Scientist: What surface of the target does this nanobody cover?

Colleague: A mostly helical face of YcgZ, a two-component-system connector protein from Erwiniaceae. It offers a hydrophobic patch, several charged side chains and a short loop between helices.

Scientist: Here is the target sequence: MRNNTAGNPEAVNSSVTRLIMTSTPTQQETLGEIVVEILSAGKTLNRKSLCMSLLARADRASSAEVEQHYQKLIGLLLR

And the starting nanobody: DVQLVESGGGLVQPGGSLRLSCAASESLSDILYVAWYRQGPGEQRELVAVIMLDDGTNYADSVKGRFTISRDNAKNMVYLLMSNLRPEDTAVYYCNRNRRGPWGQGTQVTVSS

Folding the sequences together gives this model.
Amino acid sequence: MRNNTAGNPEAVNSSVTRLIMTSTPTQQETLGEIVVEILSAGKTLNRKSLCMSLLARADRASSAEVEQHYQKLIGLLLR
Amino acid sequence: DVQLVESGGGLVQPGGSLRLSCAASESLSDILYVAWYRQGPGEQRELVAVIMLDDGTNYADSVKGRFTISRDNAKNMVYLLMSNLRPEDTAVYYCNRNRRGPWGQGTQVTVSS
């Protein structure tokens, strides 16, 4: 039984990721995720769409730290 | 630290208009964005409209084309002009600058014949 011969890369990758990553995402990682998300949805990439995506994430944030991370990015975009 | 106080709600007939006001206790130029939310009976609070420091605006699909958010920095006021109101717009409306609170009392809008 191959047990899921497609493997279980998520289990292995999750263990390695846990050992390497110990902090919240960087501003670059978050912006990169959002840019890809906007373009993949076929939306126009601009300051408005970036800020709206960040605001939606801040609105759903599970903690004040995560909310502040998104709000700082909005602040950078609105300088 | 910044307080936002809602007003202007009331009873209005379908198709009518109403302007909500949001008074800020400090300069709006110090506030990154202000958003209007609403909560209907038995529903979760939902984002309706937002205006940002650079005057950028955005709207929920359900209100786009009928609602207009604006601000007056001289008066420290943010407004929500609601036009062509429908019964489903009935809710308590709140303005805030983040979802985590604190929330004001809100202002009730009731659309009924």

How do they meet?

Colleague: Every structure and binding effect here is computed, not measured. Numbering runs sequentially along each chain, without an antibody scheme. The binder's CDR1 lies against target L55, Q71, I74 and G75, while CDR2 covers R47, K48, C51, M52, L55 and L78. In CDR3, binder R99 and R100 form salt bridges with target D59 and E67.

Scientist: Would you expect L53→I with R100→G to destabilise the complex?

Colleague: Yes, it is likely destabilised. Binder L53 only grazes target L78, but R100 pairs with target E67 and hydrogen-bonds to the A61 backbone. Glycine has no side chain for either job, though the variant has no reliable pose and neither edit can be blamed alone.

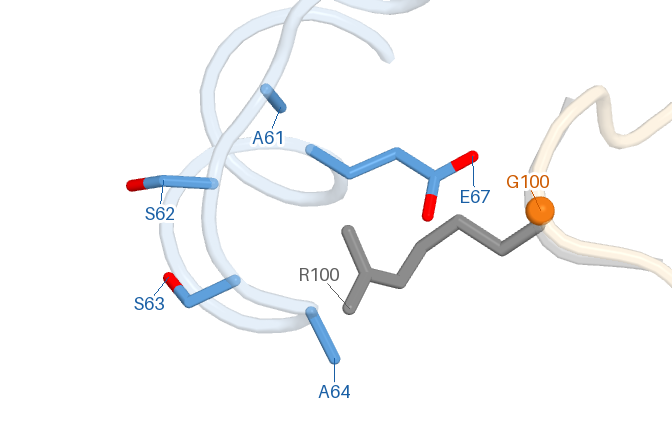
R100→G overlaid on the earlier pose, with the old side chain gray, the new residue orange and target A61, S62, S63, A64 and E67 blue. Here and below, any dashes link polar atoms that lie close in one sampled model; only those that persist from model to model count as bonds in the text.

Scientist: I need a binder at least as good as the working design. Does N58→G with N98→K clear that bar?

Colleague: Yes, it is predicted to match it. Binder N58 rests against target K48 and M52, whereas glycine just brushes M52, suggesting that packing is dispensable. Binder residue 98 remains marginal to target E67 and Q71. Ties aren't carried forward.

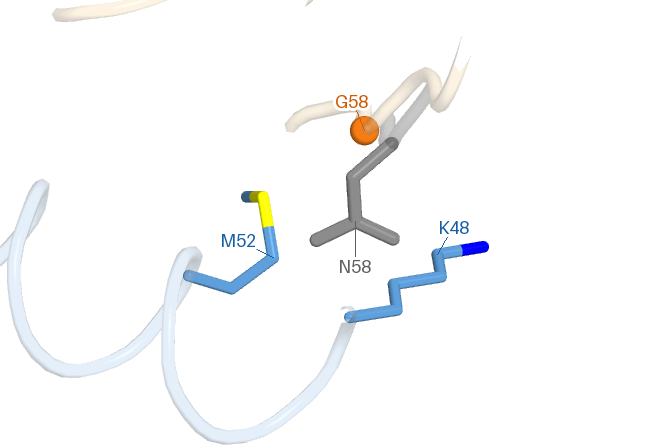
N58→G beside target K48 and M52.

Scientist: Does L53→F with T57→F undermine what the working design does well?

Colleague: Yes, predicted binding suffers. Binder T57 hydrogen-bonds to target K48 through backbone, and L53 skims target L78. Two added rings may crowd CDR2, but their placement is too uncertain to tell.

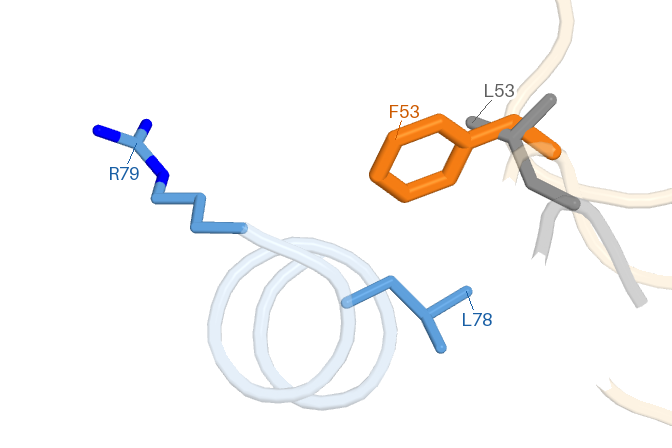
L53→F near target L78 and R79.

Scientist: True or false: R97→Y strengthens binding.

Colleague: False; predicted binding gets weaker. Binder R97, in CDR3, hardly reaches target Q71, and the variant has no dependable pose, so the contacts don't explain this.

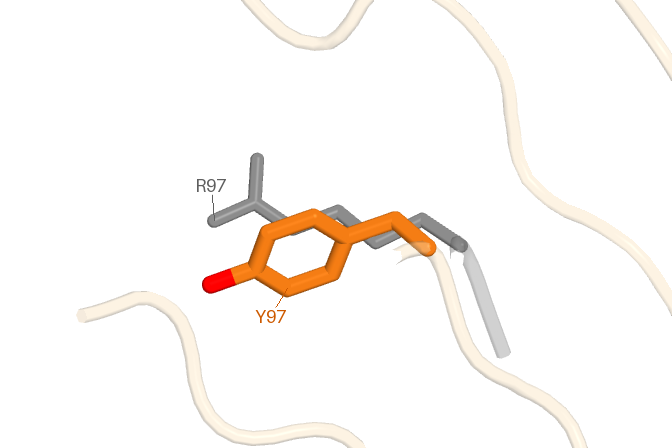
R97→Y, with no target residue close enough to draw.

Scientist: Does V50→W with R97→D disrupt association?

Colleague: Yes, in the prediction, and no clear binding mode emerges. Binder V50 fits against target M52 and L55, where tryptophan may be too large. The charge reversal at binder 97, near target Q71, could also contribute.

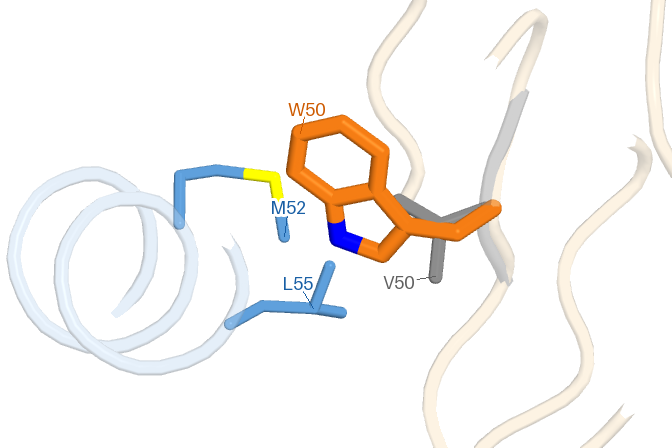
V50→W overlaid on the earlier pose, beside target M52 and L55.

Scientist: If we introduced L32→D, should we expect improvement?

Colleague: No, expect a decline. Binder L32, in CDR1, lies over target G75, where the helix has no side chain. Aspartate's contacts are uncertain, but burying a charge there would plausibly be costly.

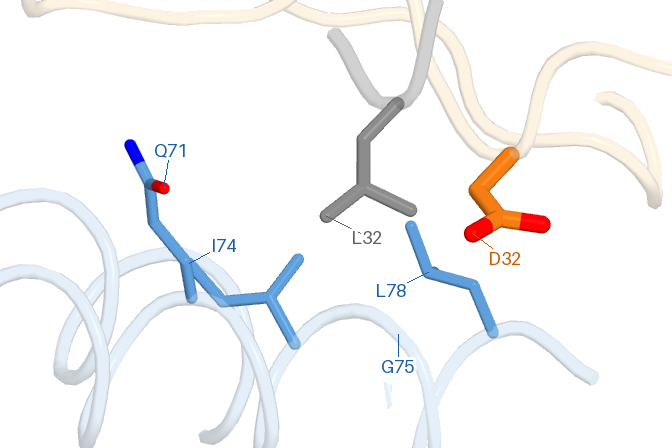
L32→D with target Q71, I74, G75 and L78.

Scientist: Would R99→M destabilise the complex?

Colleague: Yes, it likely would. Methionine cannot reproduce binder R99's salt bridge to target D59, and the variant can't be placed with confidence. It may simply offer too little in exchange.

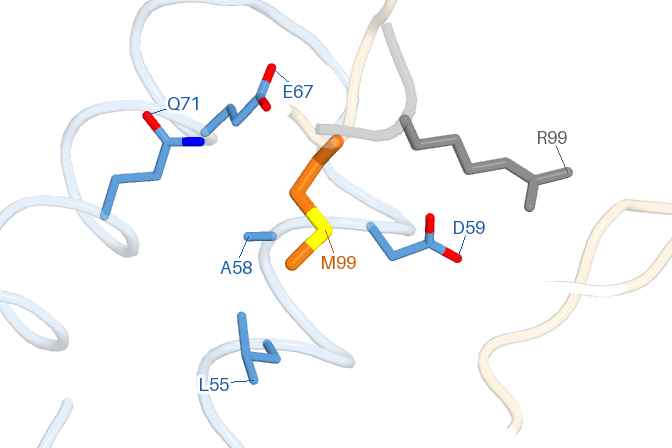
R99→M with target L55, A58, D59, E67 and Q71.

Scientist: Is M52→V with R100→M at least as good as the working design?

Colleague: No, it is predicted to fall short, so we still hold the starting design. Binder M52 nestles among target C51, M52 and L78. Valine has less reach, and methionine at binder 100 lacks the charge to pair with target E67. With the new pose unresolved, either could matter.

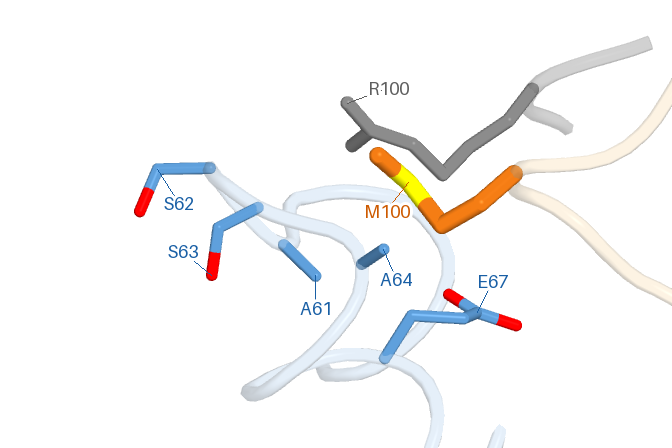
R100→M beside target residues A61 to A64 and E67.

Scientist: Does G56→M undermine the working design?

Colleague: No, it builds on it, with a large predicted gain. Binder G56, in CDR2, makes no steady contact, whereas methionine lies against target K48 and C51. Its flexible, nonpolar chain probably fills unused space along the lysine's hydrocarbon stem. Binder M52 gives up target C51, and binder N98 gains a hydrogen bond to target Q71. This becomes the working design.

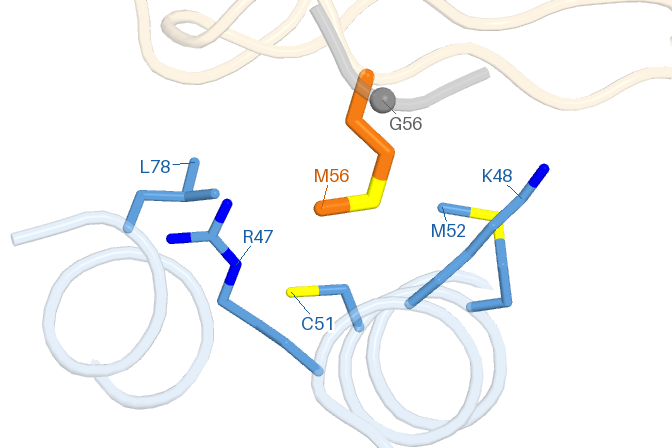
G56→M with target R47, K48, C51, M52 and L78.

Scientist: True or false: M56→W strengthens binding.

Colleague: False; predicted binding gets far weaker. Methionine's fit against target K48 and C51 gives way to an uncertain pose. That space seems to suit a slender chain better than a rigid double ring, so binder M56 stays.

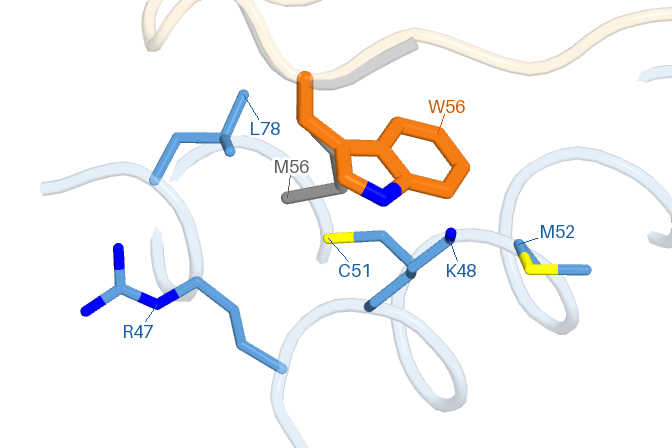
M56→W with target R47, K48, C51, M52 and L78.

Scientist: Does binder M52→F disrupt association?

Colleague: No, predicted association is promoted. The methionine now leans only on target L78, while phenylalanine also reaches C51, M52 and I74, probably filling the hydrophobic patch more fully. Binder Y37 gains contact with target D59, and binder N98 and R100 add contacts with target E67. The edit is kept.

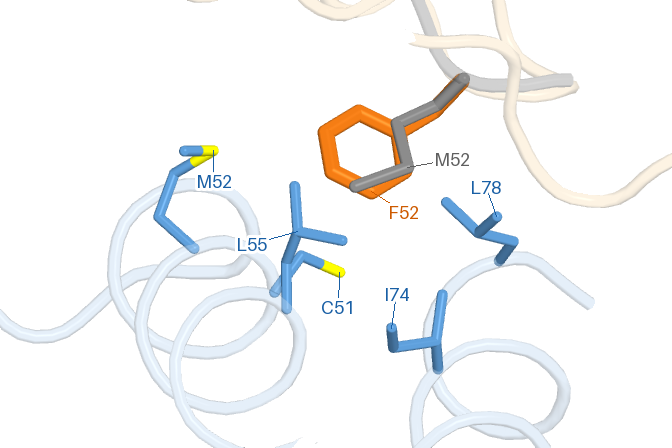
Binder M52→F among target C51, M52, L55, I74 and L78.

Scientist: If we introduced R97→L with R100→F, should the binder improve?

Colleague: No, expect no meaningful change. Both positions retain their backbone hydrogen bonds, to target Q71 and E67 respectively. Phenylalanine loses arginine's hydrogen bonds to target A61 and S62 but lies more broadly along that loop, perhaps an even trade. Neither edit is kept.

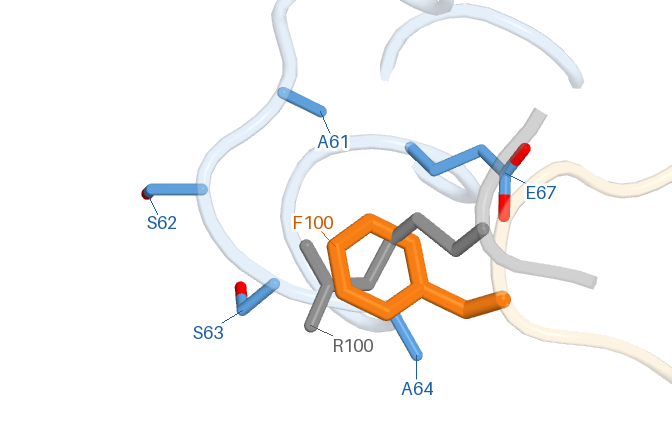
R100→F beside target residues A61 to A64 and E67.

Scientist: Would you expect L53→R to destabilise the complex?

Colleague: No, stability likely stays the same. Leucine grazes target L78, and arginine only brushes target G75 and L78, suggesting a peripheral position. Binder L53 stays.

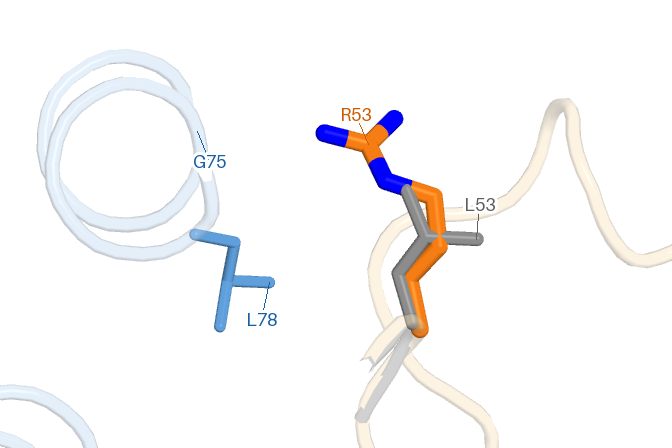
L53→R near target G75 and L78.

Scientist: Does F52→W clear the bar set by the working design?

Colleague: No, its predicted binding falls short. Tryptophan keeps phenylalanine's partners and adds target L55. However, among other shifts, binder Y33 loses its packing against target Q71, and binder V50 loses target M52. The larger ring may displace its neighbours, so F52 stays.

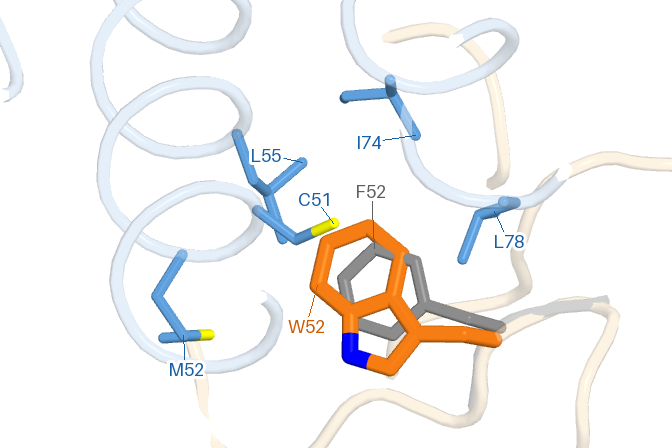
F52→W among target C51, M52, L55, I74 and L78.

Scientist: Does R100→G alone undermine the working design?

Colleague: No, it is predicted to keep pace, though it isn't adopted. Contacts with target A61, S62 and S63 disappear, while the backbone hydrogen bond to target E67 survives. The side chain looks dispensable here. The earlier decline with L53→I could reflect that partner edit or the different background.

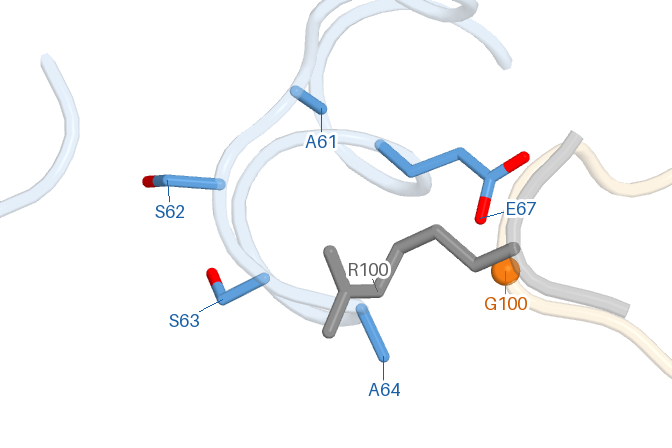
R100→G beside target residues A61 to A64 and E67.

Scientist: True or false: D54→N with R99→Y strengthens binding.

Colleague: True, predicted binding improves, and both edits are kept. Binder D54's salt bridge to target R47 goes, leaving asparagine in glancing contact with target R47 and L78. Tyrosine preserves binder R99's packing against target D59 and backbone hydrogen bond to E67, while binder R100 gains packing against target A61. R99 no longer has its salt bridge in this background, so its charge may be expendable. The contacts don't clearly explain the gain, and neither edit can take sole credit.

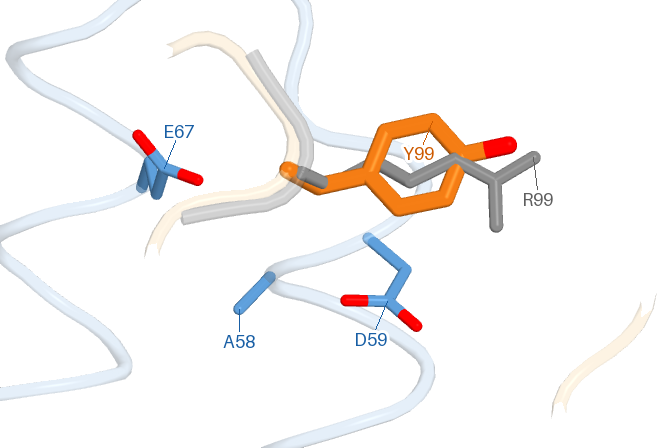
R99→Y with target A58, D59 and E67.

Scientist: Which design comes out best overall?

Colleague: The one carrying M52→F, D54→N, G56→M and R99→Y. It is predicted to bind far better than the start, with a confidently modelled interface. Its sequence is: DVQLVESGGGLVQPGGSLRLSCAASESLSDILYVAWYRQGPGEQRELVAVIFLNDMTNYADSVKGRFTISRDNAKNMVYLLMSNLRPEDTAVYYCNRNYRGPWGQGTQVTVSS

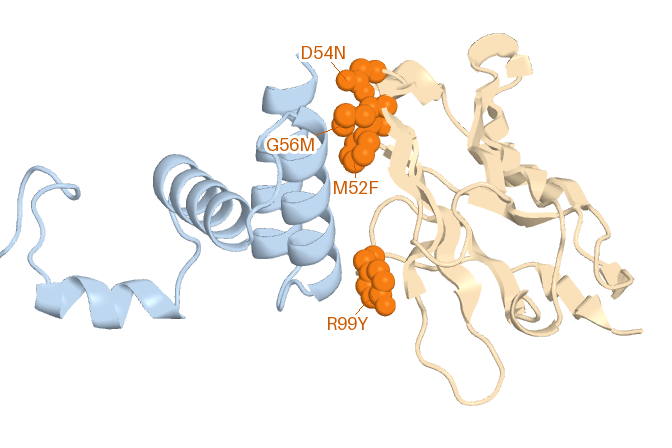
The final complex, with the target pale blue, the binder pale orange and side chains that differ from the start as orange spheres.

Scientist: So what does this target want from a binder?

Colleague: The predictions favor well-sized hydrophobic side chains in CDR2: methionine at 56 against target R47, K48 and C51, and phenylalanine at 52 among target C51, M52, I74 and L78. Binder L32, Y33 and V50 extend that packing, and framework Y37 hydrogen-bonds to target D59.

Binder positions 57, 97, 99 and 100 make backbone hydrogen bonds, and the side chain at 100 can vary in a design carrying M56 and F52. Salt bridges seem optional by then, with neutral N54 and Y99 favored as a pair.

The predictions argue against tryptophan at binder 52 and especially 56. In the starting background, they also disfavor aspartate at 32, tyrosine at 97 and methionine at 99. Above all, they favor filling the hydrophobic patch without overfilling it.